The binder covers a surface made mostly of loops on a nuclease from Acidobacteriota, whose sequence here may be just one domain of the protein.

Target sequence: MIWSRSEAPHGTKKGTEMTKKTQKKFRSAEETKEFSLEEFSKLTEGVIFISETDAGLEPFVEKQGTQDLRKKLISSASDFEEIPFEKFFDRLTARREWHTAADQKRTAAFSKIRKYLEKHLTDLRVVRHGKVRIDIAVFGKTPDGSFAGFRTRAVET

Starting binder, an 89-residue minibinder: NRQKLRLLLEQIFEIIYKAAKFFLRESSNPDAILAFNIRVEPLFQEVREFAKQGKYTRSKIRKLRDTIEDKLEEAIEEIRKEAEKKKNQ

Predicted starting complex, target first:
Amino acid sequence: MIWSRSEAPHGTKKGTEMTKKTQKKFRSAEETKEFSLEEFSKLTEGVIFISETDAGLEPFVEKQGTQDLRKKLISSASDFEEIPFEKFFDRLTARREWHTAADQKRTAAFSKIRKYLEKHLTDLRVVRHGKVRIDIAVFGKTPDGSFAGFRTRAVET
Amino acid sequence: NRQKLRLLLEQIFEIIYKAAKFFLRESSNPDAILAFNIRVEPLFQEVREFAKQGKYTRSKIRKLRDTIEDKLEEAIEEIRKEAEKKKNQ
């Protein structure tokens, strides 16, 4: 081994507090199980899917009466692939003792996303479309039959 | 660019080094330490052989990292199983 690196950066101050007046709302256990695009958007914000490129996660909800998800995912049937939900997430959420702080933060973020999807959705699926530039949709069904989850992109060469 | 790819590859060497450092902290058994070091040498060699190709992408480096991390975890698990087997003799 011919290299060695060690550098400790200084921390930064946290800046902004939210000063929103809270409406008291009682939520039943059933209501906390519903998929909330607002909550999921906060979980996905700033989270990066890494391939040849970095891509953000785009949360979505599609109502049962709008079928754009199917049309977007089957425009080229020969490049369409579905993979197991667990396979997509197992590596993204794996914790390793040798991971850096940055790796651990990313793994934790994907773990929170995985838990939210598993808690709030059924029939979880991951579909990939394309060969080099790959569109990825990770989604399931909400209790009311809508489709919800996130989209991202990968470049694989 | 080529410099960023080299940094990603260097991170894989650092991963192997950190795993070894972690294992040394976790084990005081000389036989286990030796067994781990023997398993680590082929991993360094695998990364060196990959680096010699010179034509690699971020995706290929990420896949190599995945392979190396899986093999490190397997090595640690195998050594733990051997320690348990010896204890039960």

The binder's first helix lies against the target's Glu97 and Trp98. Its third helix runs from the target's Ile50–Asp54 loop and chain end (Val155–Thr157) past Arg91 and Asp103 to Arg96, Trp98 and His99. All structures, and all verdicts on whether binding rises, falls or holds, are computed rather than measured. Each step mutates the working design, the best binder so far, and is compared with it.

## Step 1: Lys18Met and Arg58Leu

Q: If you try Lys18Met with Arg58Leu, what prediction for binding do you anticipate?

A: A decline, with no reliable model of the complex. The binder's Lys18 rests on the target's Trp98, while its Arg58 forms a salt bridge with Asp54 and hydrogen bonds to the Ser51 and Glu52 backbone. Leucine's side chain can do neither, a plausible cause, though the two mutations cannot be separated here.

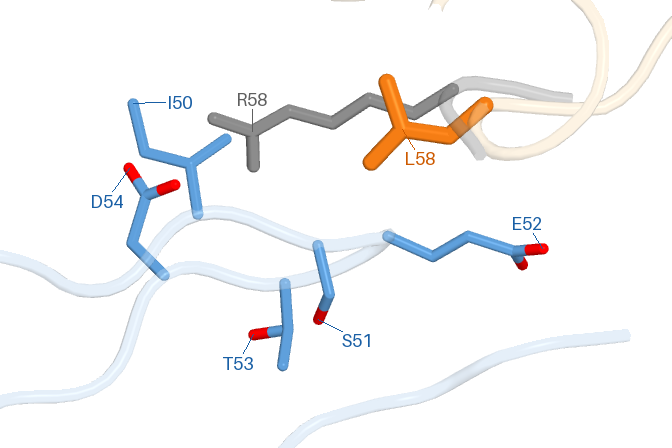
Arg58Leu beside the target's Ile50–Asp54 loop, with the old side chain gray, the new one orange and target residues blue. Here and below, any dashes link polar atoms that lie close in one sampled model; the text goes by what most predictions agree on, which may be fewer bonds.

## Step 2: Arg65Tyr

Q: Is the Arg65Tyr variant predicted to be a stronger binder?

A: No, a weaker one, and its position on the target is uncertain. Arg65, in the binder's third helix, pairs with the target's Asp103. Neutral tyrosine cannot keep that salt bridge, which probably explains the loss.

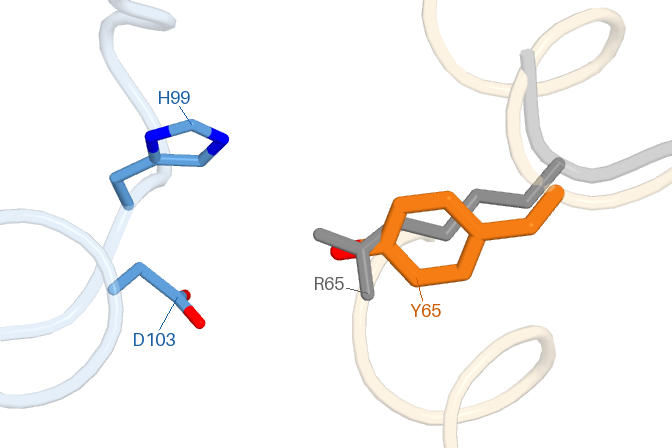
Arg65Tyr with the target's His99 and Asp103.

## Step 3: Glu69Gln

Q: After Glu69Gln, does the modelled binder hold the target more or less avidly?

A: Less avidly, it seems, and no dependable pose emerges. The binder's Glu69 forms a salt bridge with the target's Arg96 and hydrogen bonds to Trp98 and His99. Glutamine has nearly the same shape but no charge, suggesting that this site favors a carboxylate.

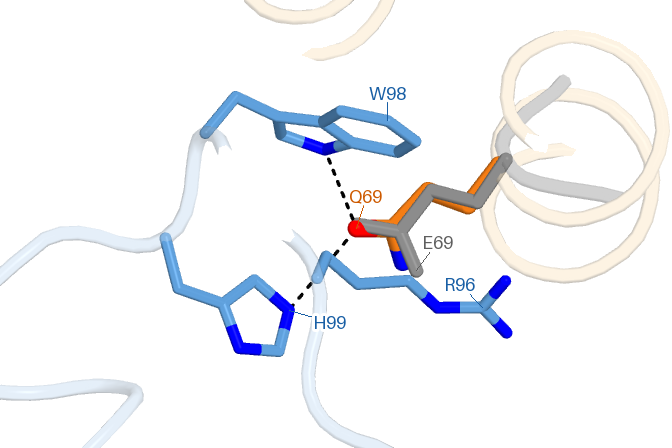
Glu69Gln with the target's Arg96, Trp98 and His99.

## Step 4: Ser59Asp

Q: Is Ser59Asp expected to help or hurt the interaction?

A: Help. Early in the binder's third helix, Ser59 hydrogen bonds to the backbone of the target's Glu52 and Val155. Aspartate instead bonds to the Thr157 backbone and packs against Glu52 and Glu156, perhaps securing the target's chain end better. The binder's Arg62 also gains a hydrogen bond to Ile50, while Arg58 loses its bond to Ser51 and Glu69 its salt bridge to Arg96. Asp59 joins the working design.

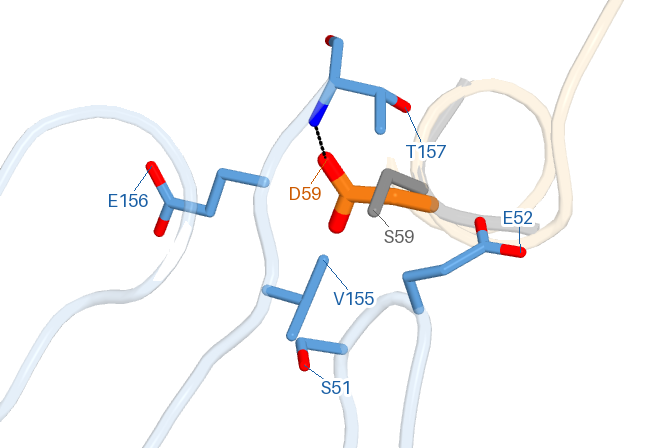
Ser59Asp with the target's Glu52, Val155, Glu156 and Thr157.

## Step 5: Glu73Lys

Q: What computed outcome would you anticipate from Glu73Lys?

A: A decline in binding. The binder's Glu73 forms a salt bridge with the target's Arg96. Lysine still touches that arginine but sets one positive charge beside another, likely turning attraction into repulsion.

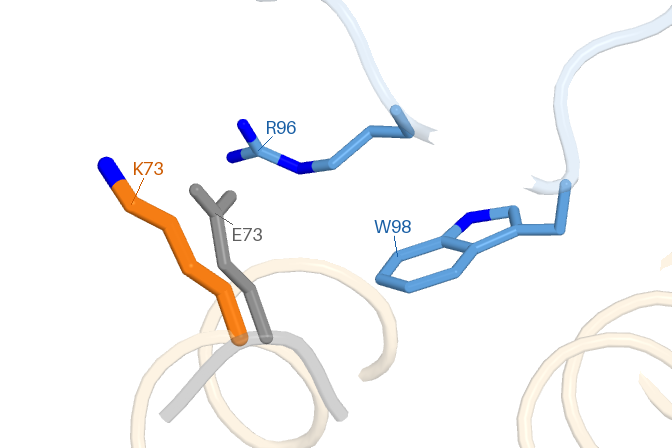
Glu73Lys with the target's Arg96 and Trp98.

## Step 6: Ala19Val

Q: Does Ala19Val make a stronger binder in the prediction?

A: No, a much weaker one, with no trustworthy pose. Ala19, in the binder's first helix, sits against the target's Trp98. Branched valine probably crowds the ring where a methyl group fits.

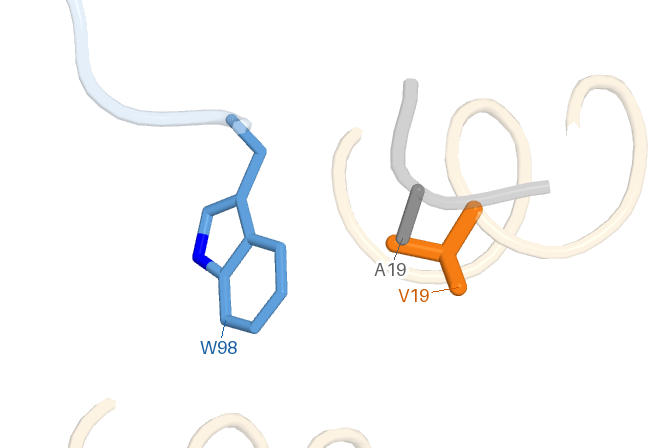
Ala19Val with the target's Trp98.

## Step 7: Arg62Leu

Q: After Arg62Leu, is binding predicted to be more or less avid?

A: More avid, it seems. The binder's Arg62 touches the target's Ile50 and hydrogen bonds to its backbone, whereas leucine packs against Ser51. In the starting complex Arg62 also lies near the target's Arg106, so a compact, neutral side chain may avoid some repulsion. Leu62 is carried forward.

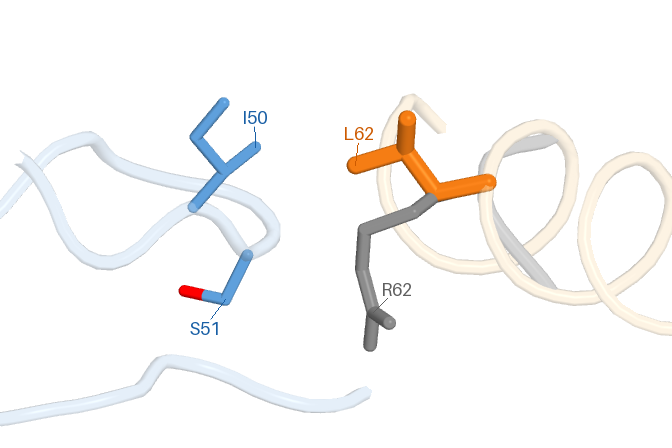
Arg62Leu with the target's Ile50 and Ser51, the old binder laid onto the new pose.

## Step 8: Phe44Leu and Lys60Arg

Q: Would Phe44Leu with Lys60Arg help or hurt modelled binding?

A: Hurt. Position 44, in the binder's second helix, has no lasting contact with the target in either form, and both lysine and arginine at 60 only graze the target's Thr157. The contacts do not explain this result.

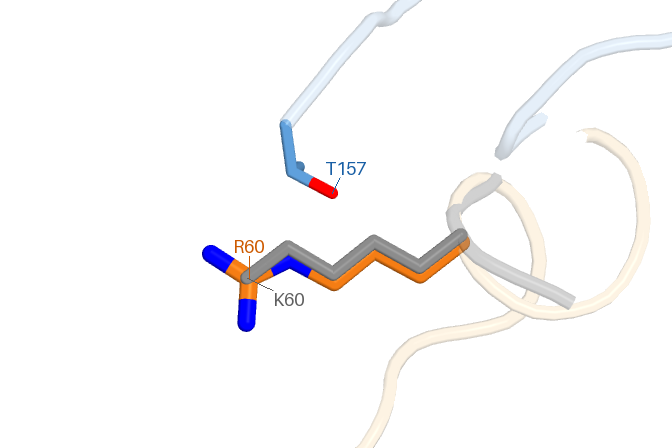
Lys60Arg with the target's Thr157.

## Step 9: Arg58Lys and Glu69Leu

Q: If you try Arg58Lys with Glu69Leu, what do you expect the prediction to show?

A: A large decline in binding, and the complex cannot be modelled reliably. In the working design, Arg58 again bonds to the backbone of both Ser51 and Glu52 on the target, while Glu69 bonds to Trp98 and His99. Lysine offers fewer hydrogen-bond donors and leucine's side chain is nonpolar, so both sites may suffer.

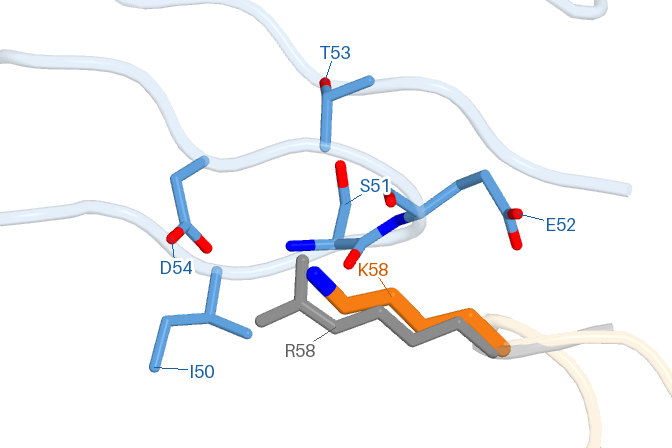
Arg58Lys with the target's Ile50–Asp54 loop, the variant laid onto the earlier design's pose.

## Step 10: Arg58Lys

Q: Is the variant with Arg58Lys alone computed to bind more strongly?

A: No, more weakly. Lysine keeps the salt bridge to the target's Asp54 but loses the side-chain hydrogen bonds to the Ser51 and Glu52 backbone. Charge alone appears insufficient without arginine's broad guanidinium group. The steeper fall in step 9 suggests that Glu69Leu adds harm of its own.

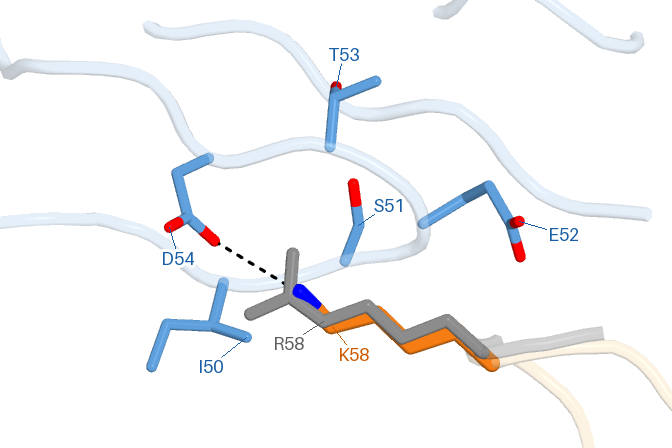
Arg58Lys with the target's Ser51, Glu52 and Asp54.

## Step 11: Phe22Val and Glu73Asp

Q: After Phe22Val and Glu73Asp, is the binder expected to bind more or less avidly?

A: Less avidly, it seems. Position 22 still touches the target's Glu97, and position 73 still pairs with Arg96. The binder's Glu69 regains its bridge to Arg96, but its Glu26 now lies near the like-charged Glu97. That repulsion or the shorter side chains could be responsible, and neither mutation can be singled out.

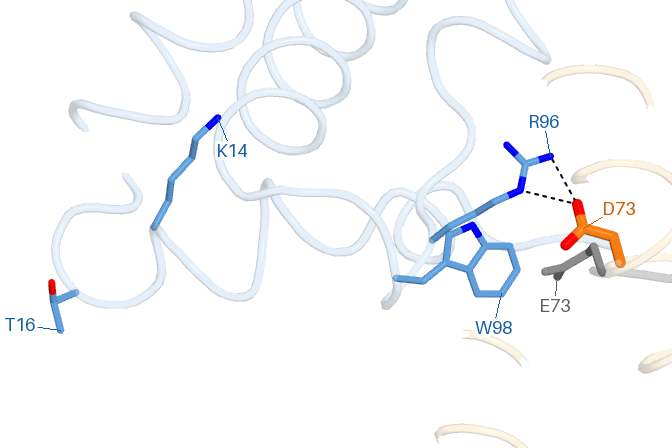
Glu73Asp with the target's Arg96 and Trp98.

## Step 12: Lys18Tyr

Q: Is Lys18Tyr predicted to help or hurt the interaction?

A: Hurt, badly, leaving no credible pose. The binder's Lys18 lays its flexible chain against the target's Trp98. A rigid ring may not fit there, and removing a positive charge near the target's Glu97 could also matter.

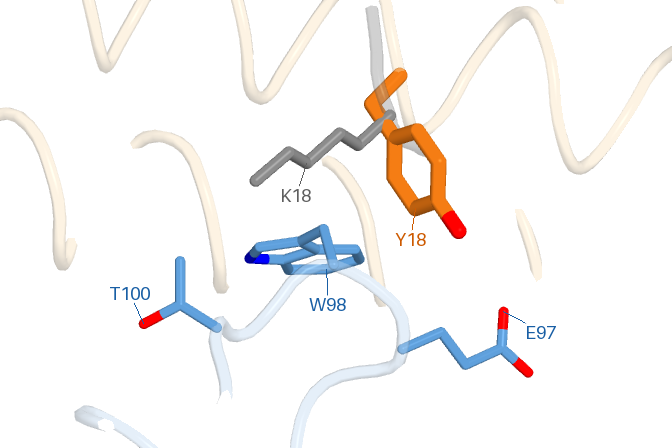
Lys18Tyr with the target's Glu97, Trp98 and Thr100.

## Step 13: Phe22Leu and Glu69Asp

Q: What modelled outcome would you anticipate from Phe22Leu with Glu69Asp?

A: An improvement in binding, and the binder shifts on the target. Leu22 touches the target's Trp98 as well as Glu97. Asp69 keeps the hydrogen bonds to Trp98 and His99 but packs against Arg96 and His99 instead of Trp98. The binder's Ile15 and Arg65 now reach His99 too, though Asp59 leaves Glu156. A closer fit around His99 may explain the gain, which belongs to the pair. Both mutations enter the working design.

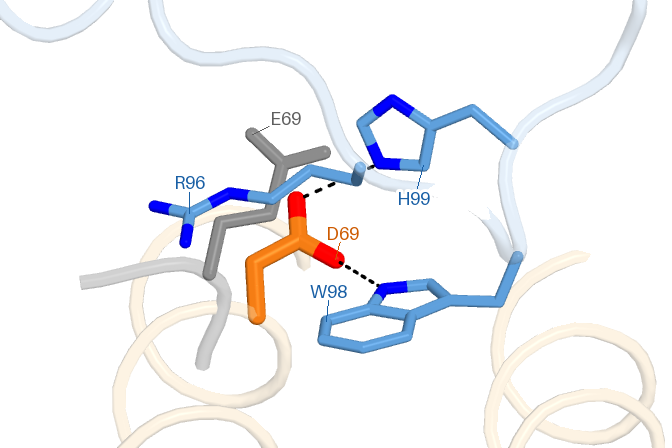
Glu69Asp with the target's Arg96, Trp98 and His99.

## Step 14: Leu22Val

Q: Is the Leu22Val variant a stronger binder, as computed?

A: No, it is weaker. Valine still meets the target's Glu97 but loses Trp98, suggesting that it is too short for this spot. The binder's Asp59 regains contact with Glu156, apparently without compensating.

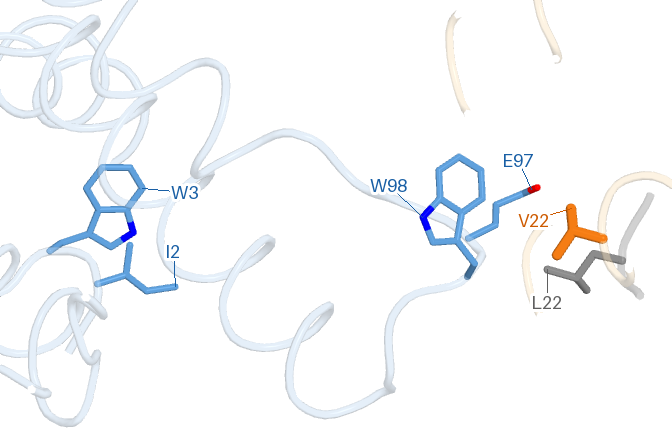
Leu22Val with the target's Glu97 and Trp98.

## Step 15: Thr67Ser

Q: After Thr67Ser, is predicted binding more or less avid?

A: Apparently neither. Although position 67 is in the binder's third helix, neither side chain keeps in contact with the target, so the lost methyl group probably matters little. Asp59 again touches the target's Glu156, to no evident benefit. The working design keeps Thr67.

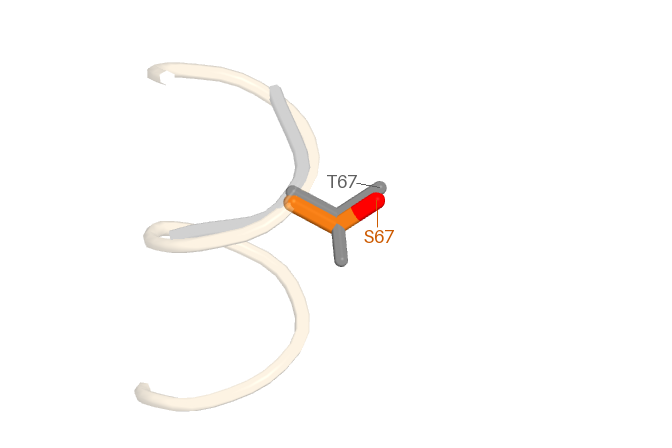
Thr67Ser, with no target residue close enough to be drawn.

## Step 16: Asp59Lys

Q: Would Asp59Lys help or hurt the computed interaction?

A: Hurt, greatly. Lysine still touches the target's Glu52 and bonds to the Thr157 backbone, but the backbone hydrogen bonds from binder positions 58 and 59 to Glu52 disappear. So do the binder's Thr57 bond to Thr157 and its Leu62 contact with Ser51. Nearby glutamates might seem to invite a positive charge, yet the long side chain appears to unsettle the whole patch.

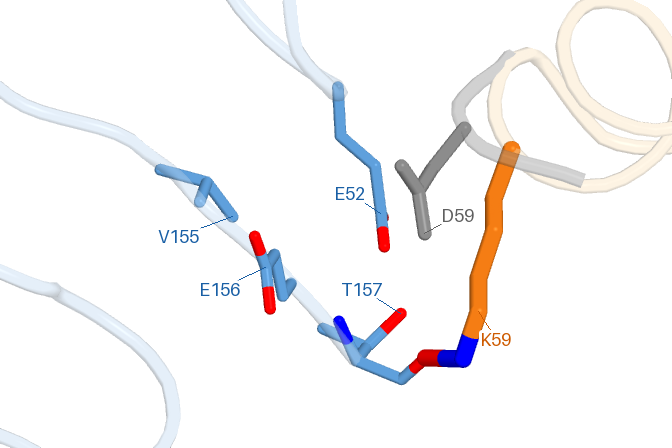
Asp59Lys with the target's Glu52, Val155, Glu156 and Thr157.

## Step 17: Phe23Val

Q: If you try Phe23Val, what outcome for predicted binding do you anticipate?

A: Essentially no change. This first-helix position stays clear of the target. Elsewhere, the binder's Glu73 reaches Trp98 and its Arg80 pairs with Glu97, while Ile15 leaves His99 and Leu22 leaves Trp98. These shifts may offset one another. Phe23 stays.

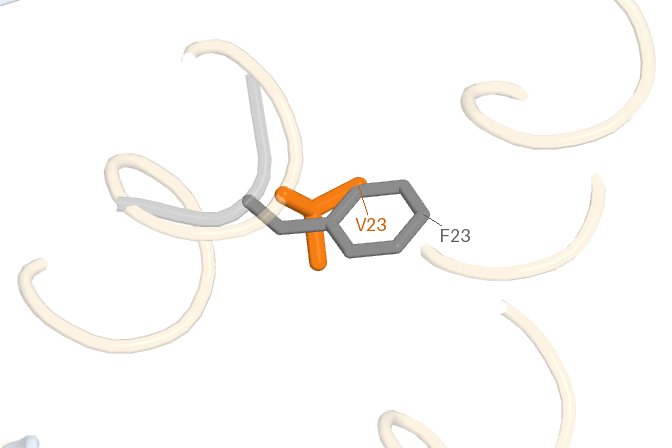
Phe23Val, the old binder laid onto the new pose, with no target residue close enough to be drawn.

## Step 18: Asp69Ser

Q: Is the Asp69Ser variant predicted to bind more strongly?

A: No, far more weakly. Serine still bonds to the target's Trp98 and touches Arg96, but it loses His99, as do the binder's Ile15 and Arg65. A new salt bridge from the binder's Arg80 to Glu97 does not rescue it. As in step 3, the carboxylate seems important, perhaps for organizing the contacts around His99.

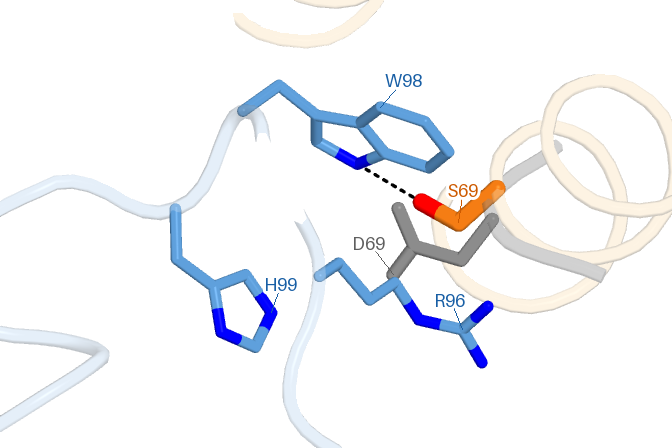
Asp69Ser with the target's Arg96, Trp98 and His99.

## What the target favors

The best design is that of step 13, carrying Phe22Leu, Ser59Asp, Arg62Leu and Glu69Asp. Its interface is modelled with confidence, and it is predicted to bind far better than the starting binder.

Final sequence: NRQKLRLLLEQIFEIIYKAAKLFLRESSNPDAILAFNIRVEPLFQEVREFAKQGKYTRDKILKLRDTIDDKLEEAIEEIRKEAEKKKNQ

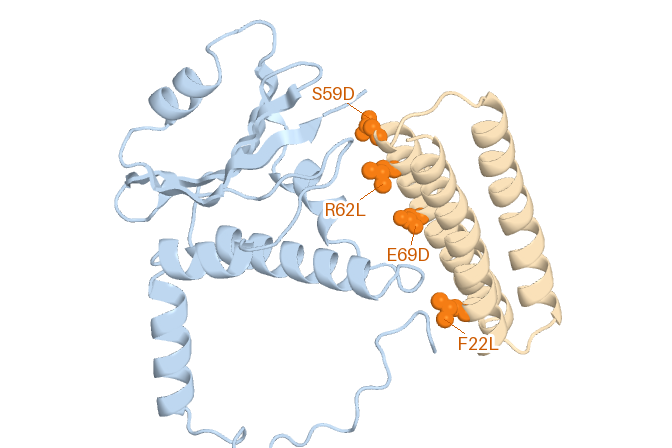
The whole final complex, with the target pale blue, the binder pale orange and side chains that differ from the start as orange spheres.

The predictions favor a snug, largely nonpolar surround for the target's Trp98, supplied by the binder's Ile15, Lys18, Ala19, Leu22, Leu72 and Ile76. Size matters here: they prefer alanine to valine at 19, lysine to tyrosine at 18, and leucine to valine at 22.

Along the binder's third helix, they favor a carboxylate at 69 for the target's Trp98 and His99, best seen as aspartate alongside Leu22. Acidic residues at 66, 70 and 73 meet the target's Arg91 and Arg96, though 66 and 70 are never varied, and Arg65 serves Asp103 and His99. At the target's Ile50–Asp54 loop and chain end, the favored binder residues are arginine at 58, aspartate at 59 and leucine at 62.

The changes to avoid, on these predictions, are removing the charge at 65 or 69, placing lysine at 59 or 73, and assuming that lysine can stand in for Arg58.